# Substitutions in a minibinder against GTP cyclohydrolase II

The starting design is a 64-residue minibinder, mostly three strands and a helix, with no well-defined position on its target, GTP cyclohydrolase II from Peronosporaceae. All structures and binding changes here come from computation, not measurement.

Target: MTQLQKSKKTVADIAQATFKHVPVLDANAPGLTCLGDQVTTTFVAETALPTDGGMFRVRAYRSVGSLRESEPIAMITGDVRGKRNVPVRVHDQCFTSEVFGSLKCDCREQLDYAKAYTKQHGGVVIYMPQEGRGIGLANKIMAYSMQERGLDTVDANRVLGFKDDYRSYEPVPAILKDLGVQADCLW

Starting design: MVKEFAAVIIKRDGRYSFILNYDLLNKKGKPLGPFLYISDSVPSEEEARQLMTRAAVEIERENQ

This is the structural model for those sequences.
């Protein structure tokens, strides 16, 4: 086997090789479903919020659809309107980790990193109030109780009559459009 | 550290943008969940691919 000369490969060389097969999706193709078609998302208010990680712009939204109402939040650092290459983190609420300090997941660490990352580079954290994969905090606690009796997460949700995942990201394209970030279709 | 990239190029109205989906790892190698990196649009697919590659390199360098 003849070896290719790989010892001099840069990160750029690896990334480019990986991306040669990236699909191209036509946003206007017939039959393509745009995320957000089933909800109306309205800007409510913005504030400059001092935090222990610095100052963030915090924009609140109200999103209303036939099956779901929510109040997603954008935490914004830097000037993102019209900028090339805007980092975006879509973060699902995890009250037990973020507020109670639960050790059952890393959601608070993930949020803290996202806030620090966007602070360093500019960008947006979109906080989605979708506790428990969309089933809510009380039902999440009930599922934990069932797990203590030996059911796994899928079995606990099945016993409780829930699907595996009720999360919806339909407000995200409208929020990004409001911020001047071009992502009004496809996720 | 960056664990992996997934990517898509979006064509809209004769212009092209890209989205990178990538995971960051903390200093202990623990995944911190995914980020999206969303580009502005450009006039050609080739330019979008070039910018996508530059963005991926930049992200990896900034997260070493």
């Amino acid at each position: 086997m003849t070896q290719l000369q790989k010892s001099k490969k840069t990160v750029a060389d690896i990334a480019q090789a990986t991306f040669k097969h990236v699909p191209v999706l036509d946003a206007n193709a017939p039959g393509l479903t745009c995320l957000g078609d089933q909800v109306t998302t309205t800007f409510v208010a913005e504030t400059a919020l001092p935090t222990d990680g610095g100052m963030f712009r915090v924009r609140a939204y109200r999103s209303v659809g036939s099956l779901r109402e929510s109040e997603p939040i954008a935490m914004i650092t830097g000037d993102v309107r019209g900028k090339r290459n805007v980092p975006v983190r879509v973060h699902d609420q995890c009250f037990t980790s973020e507020v109670f300090g639960s050790l059952k997941c890393d959601c608070r660490e993930q949020l803290d990193y996202a806030k620090a990352y966007t602070k360093q580079h500019g960008g947006v954290v979109i906080y989605m109030p979708q506790e428990g994969r969309g089933i809510g905090l009380a039902n999440k606690i009930m599922a934990y109780s069932m797990q203590e009796r030996g059911l796994d997460t899928v079995d606990a949700n099945r016993v409780l009559g829930f699907k595996d995942d009720y999360r919806s990201y339909e407000p995200v394209p409208a929020i990004l459009k409001d911020l001047g970030v071009q992502a009004d279709c496809l996720w | 550290m960056v664990k992996e990239f997934a990517a898509v190029i979006i064509k809209r109205d004769g212009r092209y943008s890209f989205i990178l989906n990538y995971d960051l790892l903390n200093k202990k190698g623990k995944p911190l969940g995914p980020f999206l990196y969303i580009s502005d649009s450009v006039p050609s697919e080739e330019e979008a691919r070039q910018l996508m590659t530059r963005a991926a390199v930049e992200i990896e360098r900034e997260n070493q």

Each mutant is built from and compared with the incumbent, the best design so far. Substitutions always refer to the binder.

## F5Y and F35E

Problem: F5, in the first strand, and F35, in the third, have no reliable contacts yet. What impact do F5Y and F35E have on binding strength?

Solution: Predicted binding strength decreases, and the starting design stays. The mutant also lacks a settled pose, so contacts cannot explain the loss.

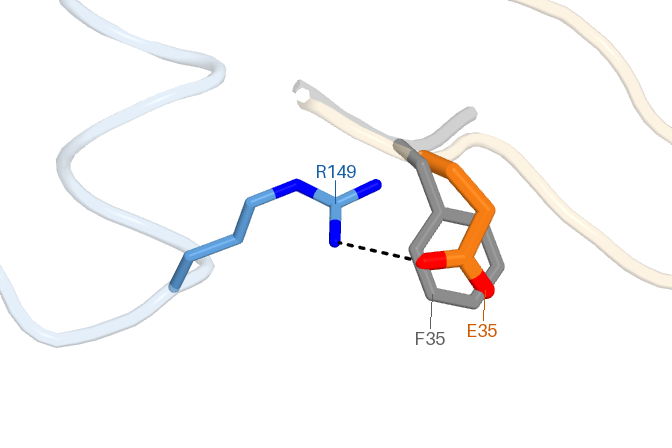
F35E near target R149, with the old binder laid onto the new pose (old side chain gray, new orange, target residues blue). These views use one predicted model apiece and draw its polar contacts as dashes; the text counts only contacts that most of the models share.

## P34A

Problem: P34, in the third strand, likewise has no dependable partner. What does P34A do to affinity?

Solution: It raises predicted affinity, making this the incumbent. A pose emerges, with the A34 backbone hydrogen-bonded to target R89. Proline lacks an amide hydrogen and distorts strands, so its removal plausibly helps this one engage.

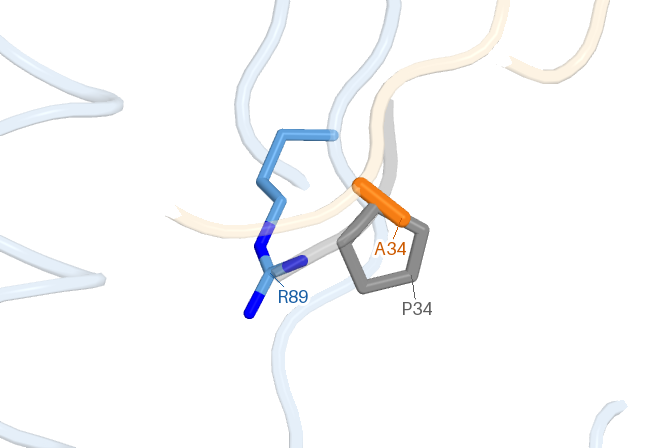
P34A beside target R89.

## Y37M and D40E

Problem: Third-strand Y37 packs against and hydrogen-bonds to target N85, while loop residue D40 rests on target R84. Would Y37M with D40E compromise the binder's hold?

Solution: Unlikely; the modelled hold tightens, and both carry forward. M37 lies across target N85, V86 and P87, and E40 adds a backbone hydrogen bond and a salt bridge to target R84. Methionine's flexibility or glutamate's reach could be responsible.

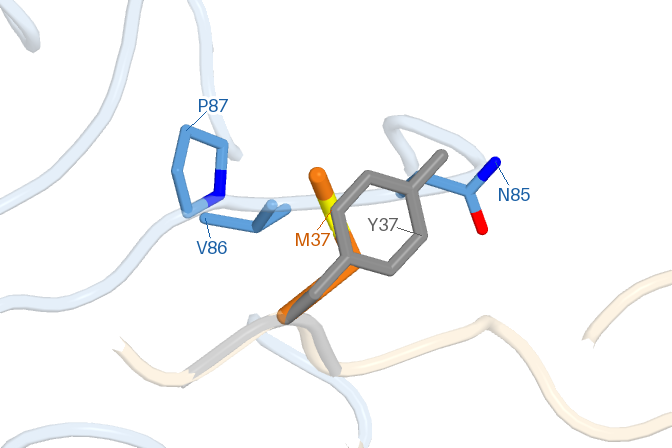
Y37M with target N85, V86 and P87.

## Y22L

Problem: Second-strand Y22 packs against and hydrogen-bonds to target Y117. How does Y22L affect binding strength?

Solution: Predicted strength falls sharply, so the incumbent stands. The binder no longer docks convincingly. Leucine has neither ring nor hydroxyl, suggesting that the tyrosine pairing anchors the interface.

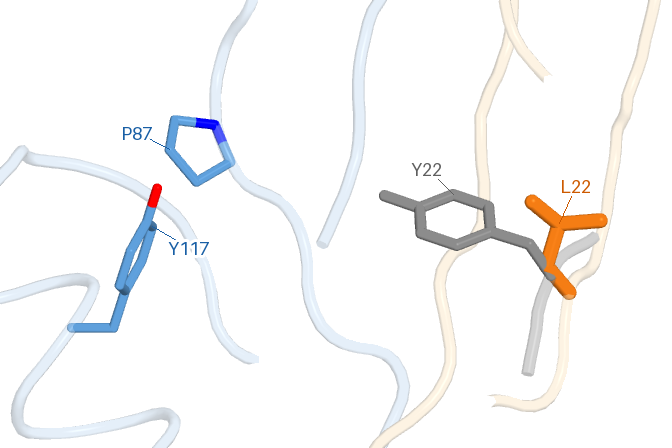
Y22L with target P87 and Y117.

## L32I, A34F, E40D and M52L

Problem: L32 contacts target Y113, A34 bonds to target R89, E40 pairs with target R84, and helical M52 covers target F19 and V22. What do L32I, A34F, E40D and M52L do to affinity?

Solution: They greatly lower computed affinity and are discarded. The pose becomes uncertain. Several interface positions change shape together, so none can be singled out.

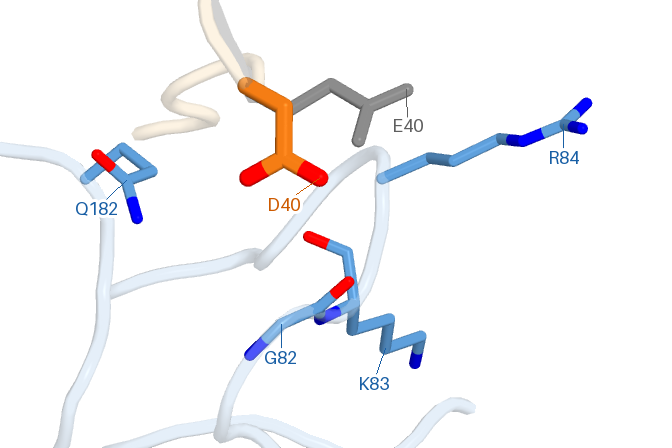
E40D near target R84 and Q182, with the mutant laid onto the earlier design's pose.

## R12Y and S39E

Problem: First-strand R12 leans on target A27 and forms a salt bridge with target D184; loop residue S39 grazes target R84, N85 and Q182. Would R12Y with S39E weaken the hold?

Solution: Yes, severely in the prediction, and neither is kept. No reliable pose remains. Losing a positive charge and adding a negative one may both be unwelcome near target D184.

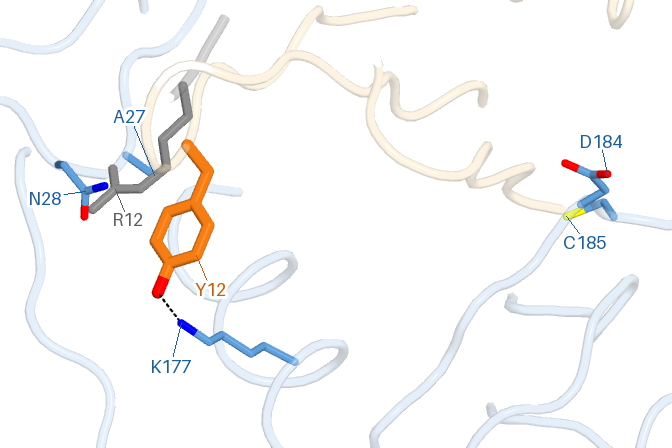
R12Y with target A27, D184 and C185.

## L51E

Problem: L51, on the helix, has no lasting target contact. What is the impact of L51E on binding strength?

Solution: Predicted strength increases, giving a new incumbent. E51 only brushes target R84, and E40 loses its salt bridge there. An acid near arginine may be favorable, but the contacts do not really explain the gain.

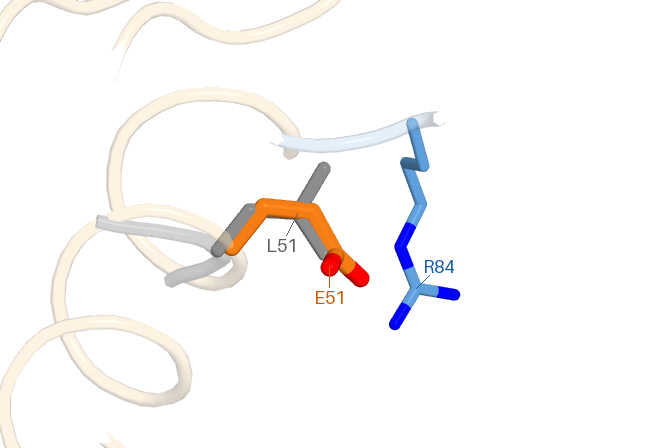
L51E near target R84.

## P31D

Problem: Loop residue P31 lightly touches target Q110. What does P31D do to affinity?

Solution: Nothing meaningful; predicted affinity holds steady and the incumbent remains. The D31 backbone hydrogen-bonds to target Q110, perhaps gaining little over the bond it could make with water.

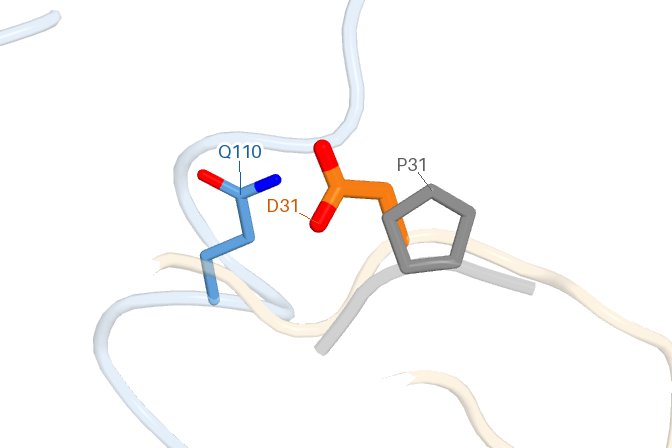
P31D beside target Q110.

## K11R, E40D, E45F and A56G

Problem: First-strand K11 pairs backbones with target L25 and A27 and contacts target D26; E40 holds target R84. On the helix, E45 grazes target V24 and A56 meets target F19. Would K11R, E40D, E45F and A56G loosen the hold?

Solution: Yes, the modelled hold is far weaker, and all are dropped. R11 gains a salt bridge to target D26 and F45 packs against target V24, but D40 shifts to target Q182 and G56 nearly loses target F19. Those changes, or glycine destabilizing the helix, may outweigh the gains.

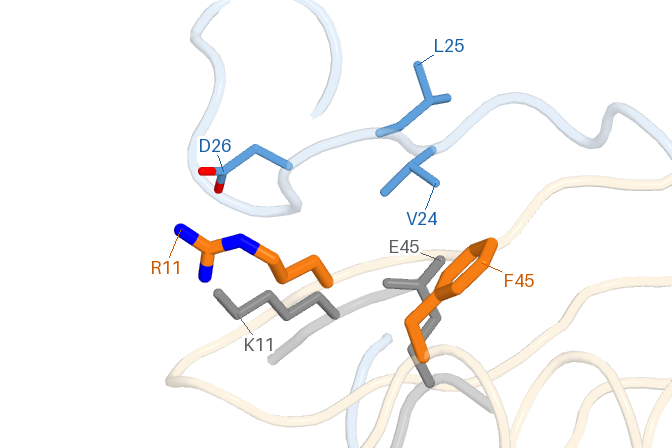
K11R and E45F with target V24, L25 and D26.

## A7L and A56I

Problem: First-strand A7 sits against target F19 and V22, and A56 also meets that F19. How do A7L and A56I change binding strength?

Solution: Expected strength decreases, so both alanines stay. The larger side chains reach the same partners, possibly crowding an already filled space.

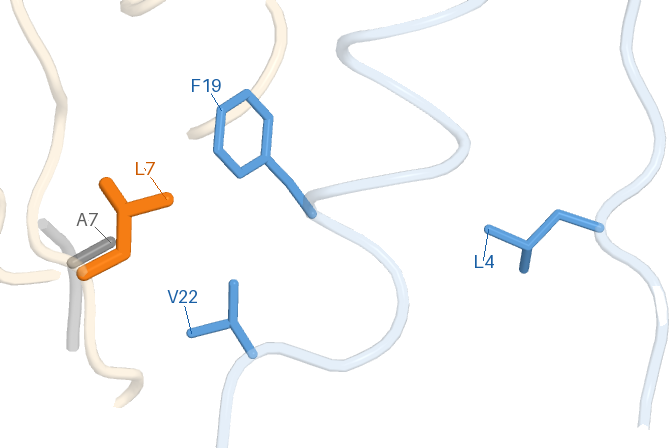
A7L with target L4, F19 and V22.

## L24A

Problem: Second-strand L24 rests on target Y113 and Y117. What does L24A do to affinity?

Solution: It lowers predicted affinity, and leucine stays. A24 reaches only target Y113, apparently too short to cover both rings.

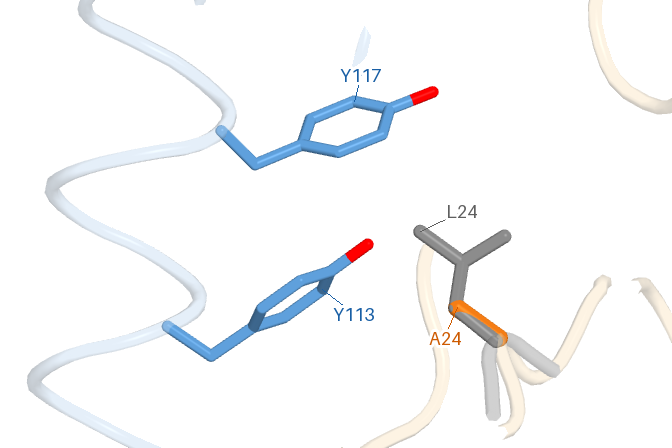
L24A with target Y113 and Y117.

## L25I, P31D, I38F and A55L

Problem: Second-strand L25 has no regular partner, P31 skims target Q110, and helical A55 skims target N85. Third-strand I38 pairs backbones with target V86 and contacts target V88 and V181. Would L25I, P31D, I38F and A55L compromise the hold?

Solution: Unlikely; the predicted hold tightens, and all four enter the incumbent. F38 nestles among target V88, L176, A183, C185 and L186. L55 packs against target N85, D31 hydrogen-bonds to target Q110, and I25 stays uninvolved. Filling a hydrophobic pocket is an appealing explanation, especially as P31D alone was neutral, but no mutant isolates F38.

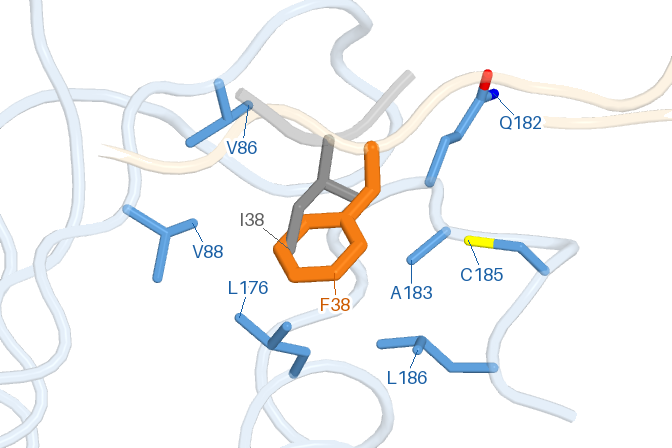
I38F among target V88, L176, A183, C185 and L186.

## A34S and R54A

Problem: A34 bonds to target R89 through its backbone, while helical R54 has no stable partner. What impact do A34S and R54A have?

Solution: Predicted binding strength is essentially unaffected, and the incumbent continues. S34 preserves the bond, as expected for a backbone interaction, and A54 remains out of contact.

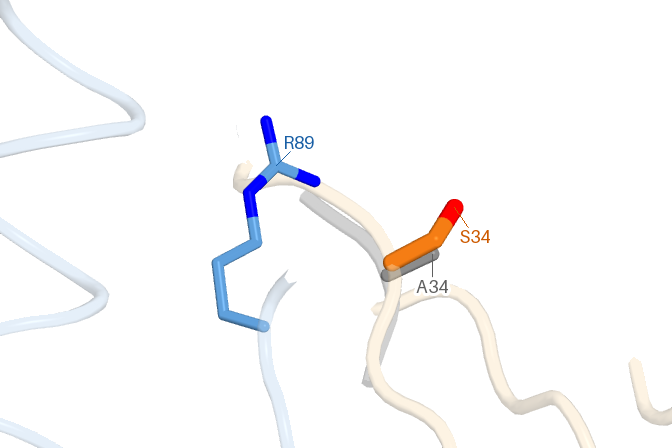
A34S beside target R89.

## I59V

Problem: I59, on the helix, makes no persistent target contact. What does I59V do to affinity?

Solution: Computed affinity holds steady, so isoleucine stays. V59 is equally uninvolved, which probably makes the lost methylene unimportant.

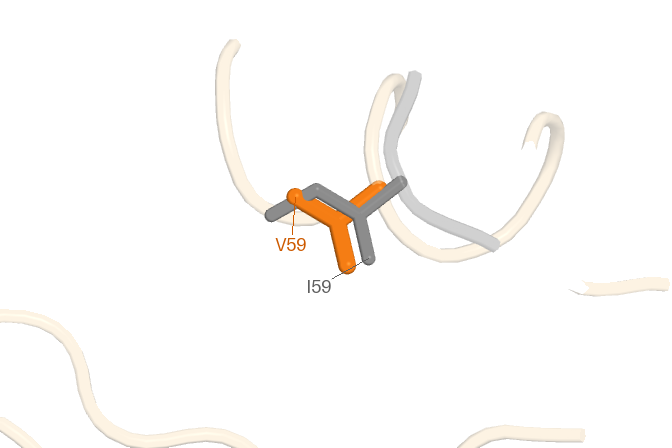
I59V, with no target residue close enough to draw.

## Y22L and E60K

Problem: Y22 still engages target Y117, and helical E60 lies against target V11. Would Y22L with E60K weaken the hold?

Solution: Yes, the predicted loss is large, and both are rejected. K60 keeps its contact, but L22 scarcely reaches target Y117. Since Y22L alone was so costly earlier, it is the likelier cause.

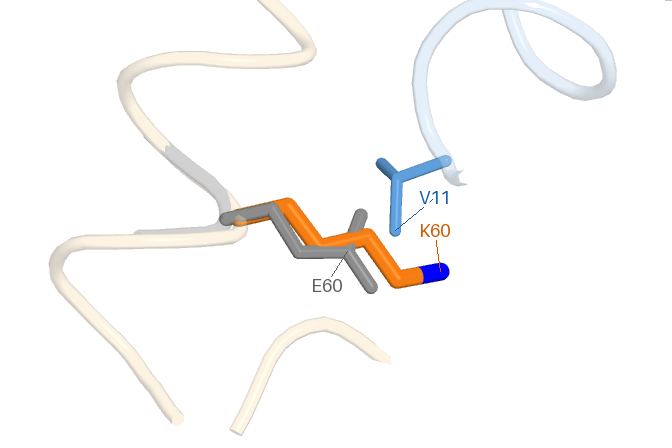
E60K beside target V11.

## M37Y

Problem: M37 now spans target N85 and P87. How does M37Y affect binding strength?

Solution: Predicted strength decreases, and methionine stays. Y37 contacts only target N85, while E40 gives up its regained salt bridge with target R84. The rigid ring seems to fit this loop less well.

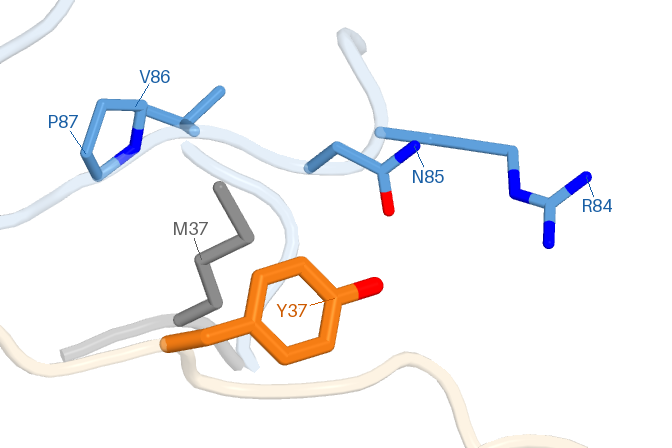
M37Y with target R84, N85, V86 and P87.

## What the target wants

The best design carries L25I, P31D, P34A, Y37M, I38F, D40E, L51E and A55L. It has a confidently modelled interface and is predicted to bind far better than the start.

Final design: MVKEFAAVIIKRDGRYSFILNYDLINKKGKDLGAFLMFSESVPSEEEARQEMTRLAVEIERENQ

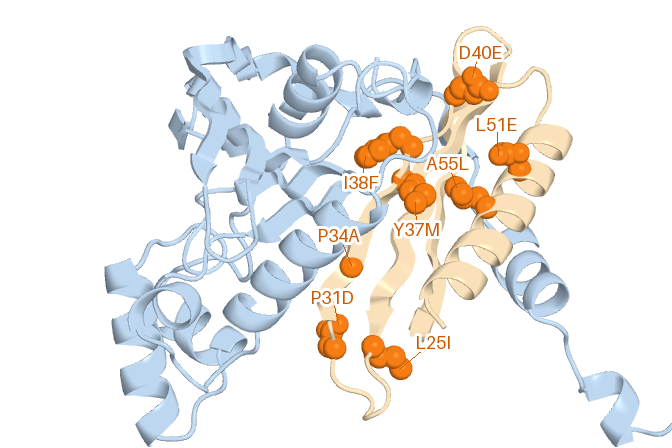
The final complex, with the target pale blue, the binder pale orange and side chains that differ from the start as orange spheres.

The predictions favor a binder that pairs backbones with the target: I9 and K11 along target P23, L25 and A27, and L36 with target V88. Position 34 suits alanine or serine rather than proline.

The clearest side-chain preferences are tyrosine at 22 and leucine at 24 against target Y117 and Y113, and flexible methionine at 37 over target N85 and P87. Glutamate at 51 is also favored, for uncertain reasons. Grouped substitutions give weaker support for phenylalanine at 38 in the hydrophobic pocket, glutamate at 40 near target R84, arginine at 12 near the target's C-terminal end, and alanines at 7 and 56 against target F19.

The predictions argue against removing the tyrosine at 22, shortening 24, or enlarging 7 and 56 together. They also warn against assuming that a new hydrogen bond or salt bridge means a better design.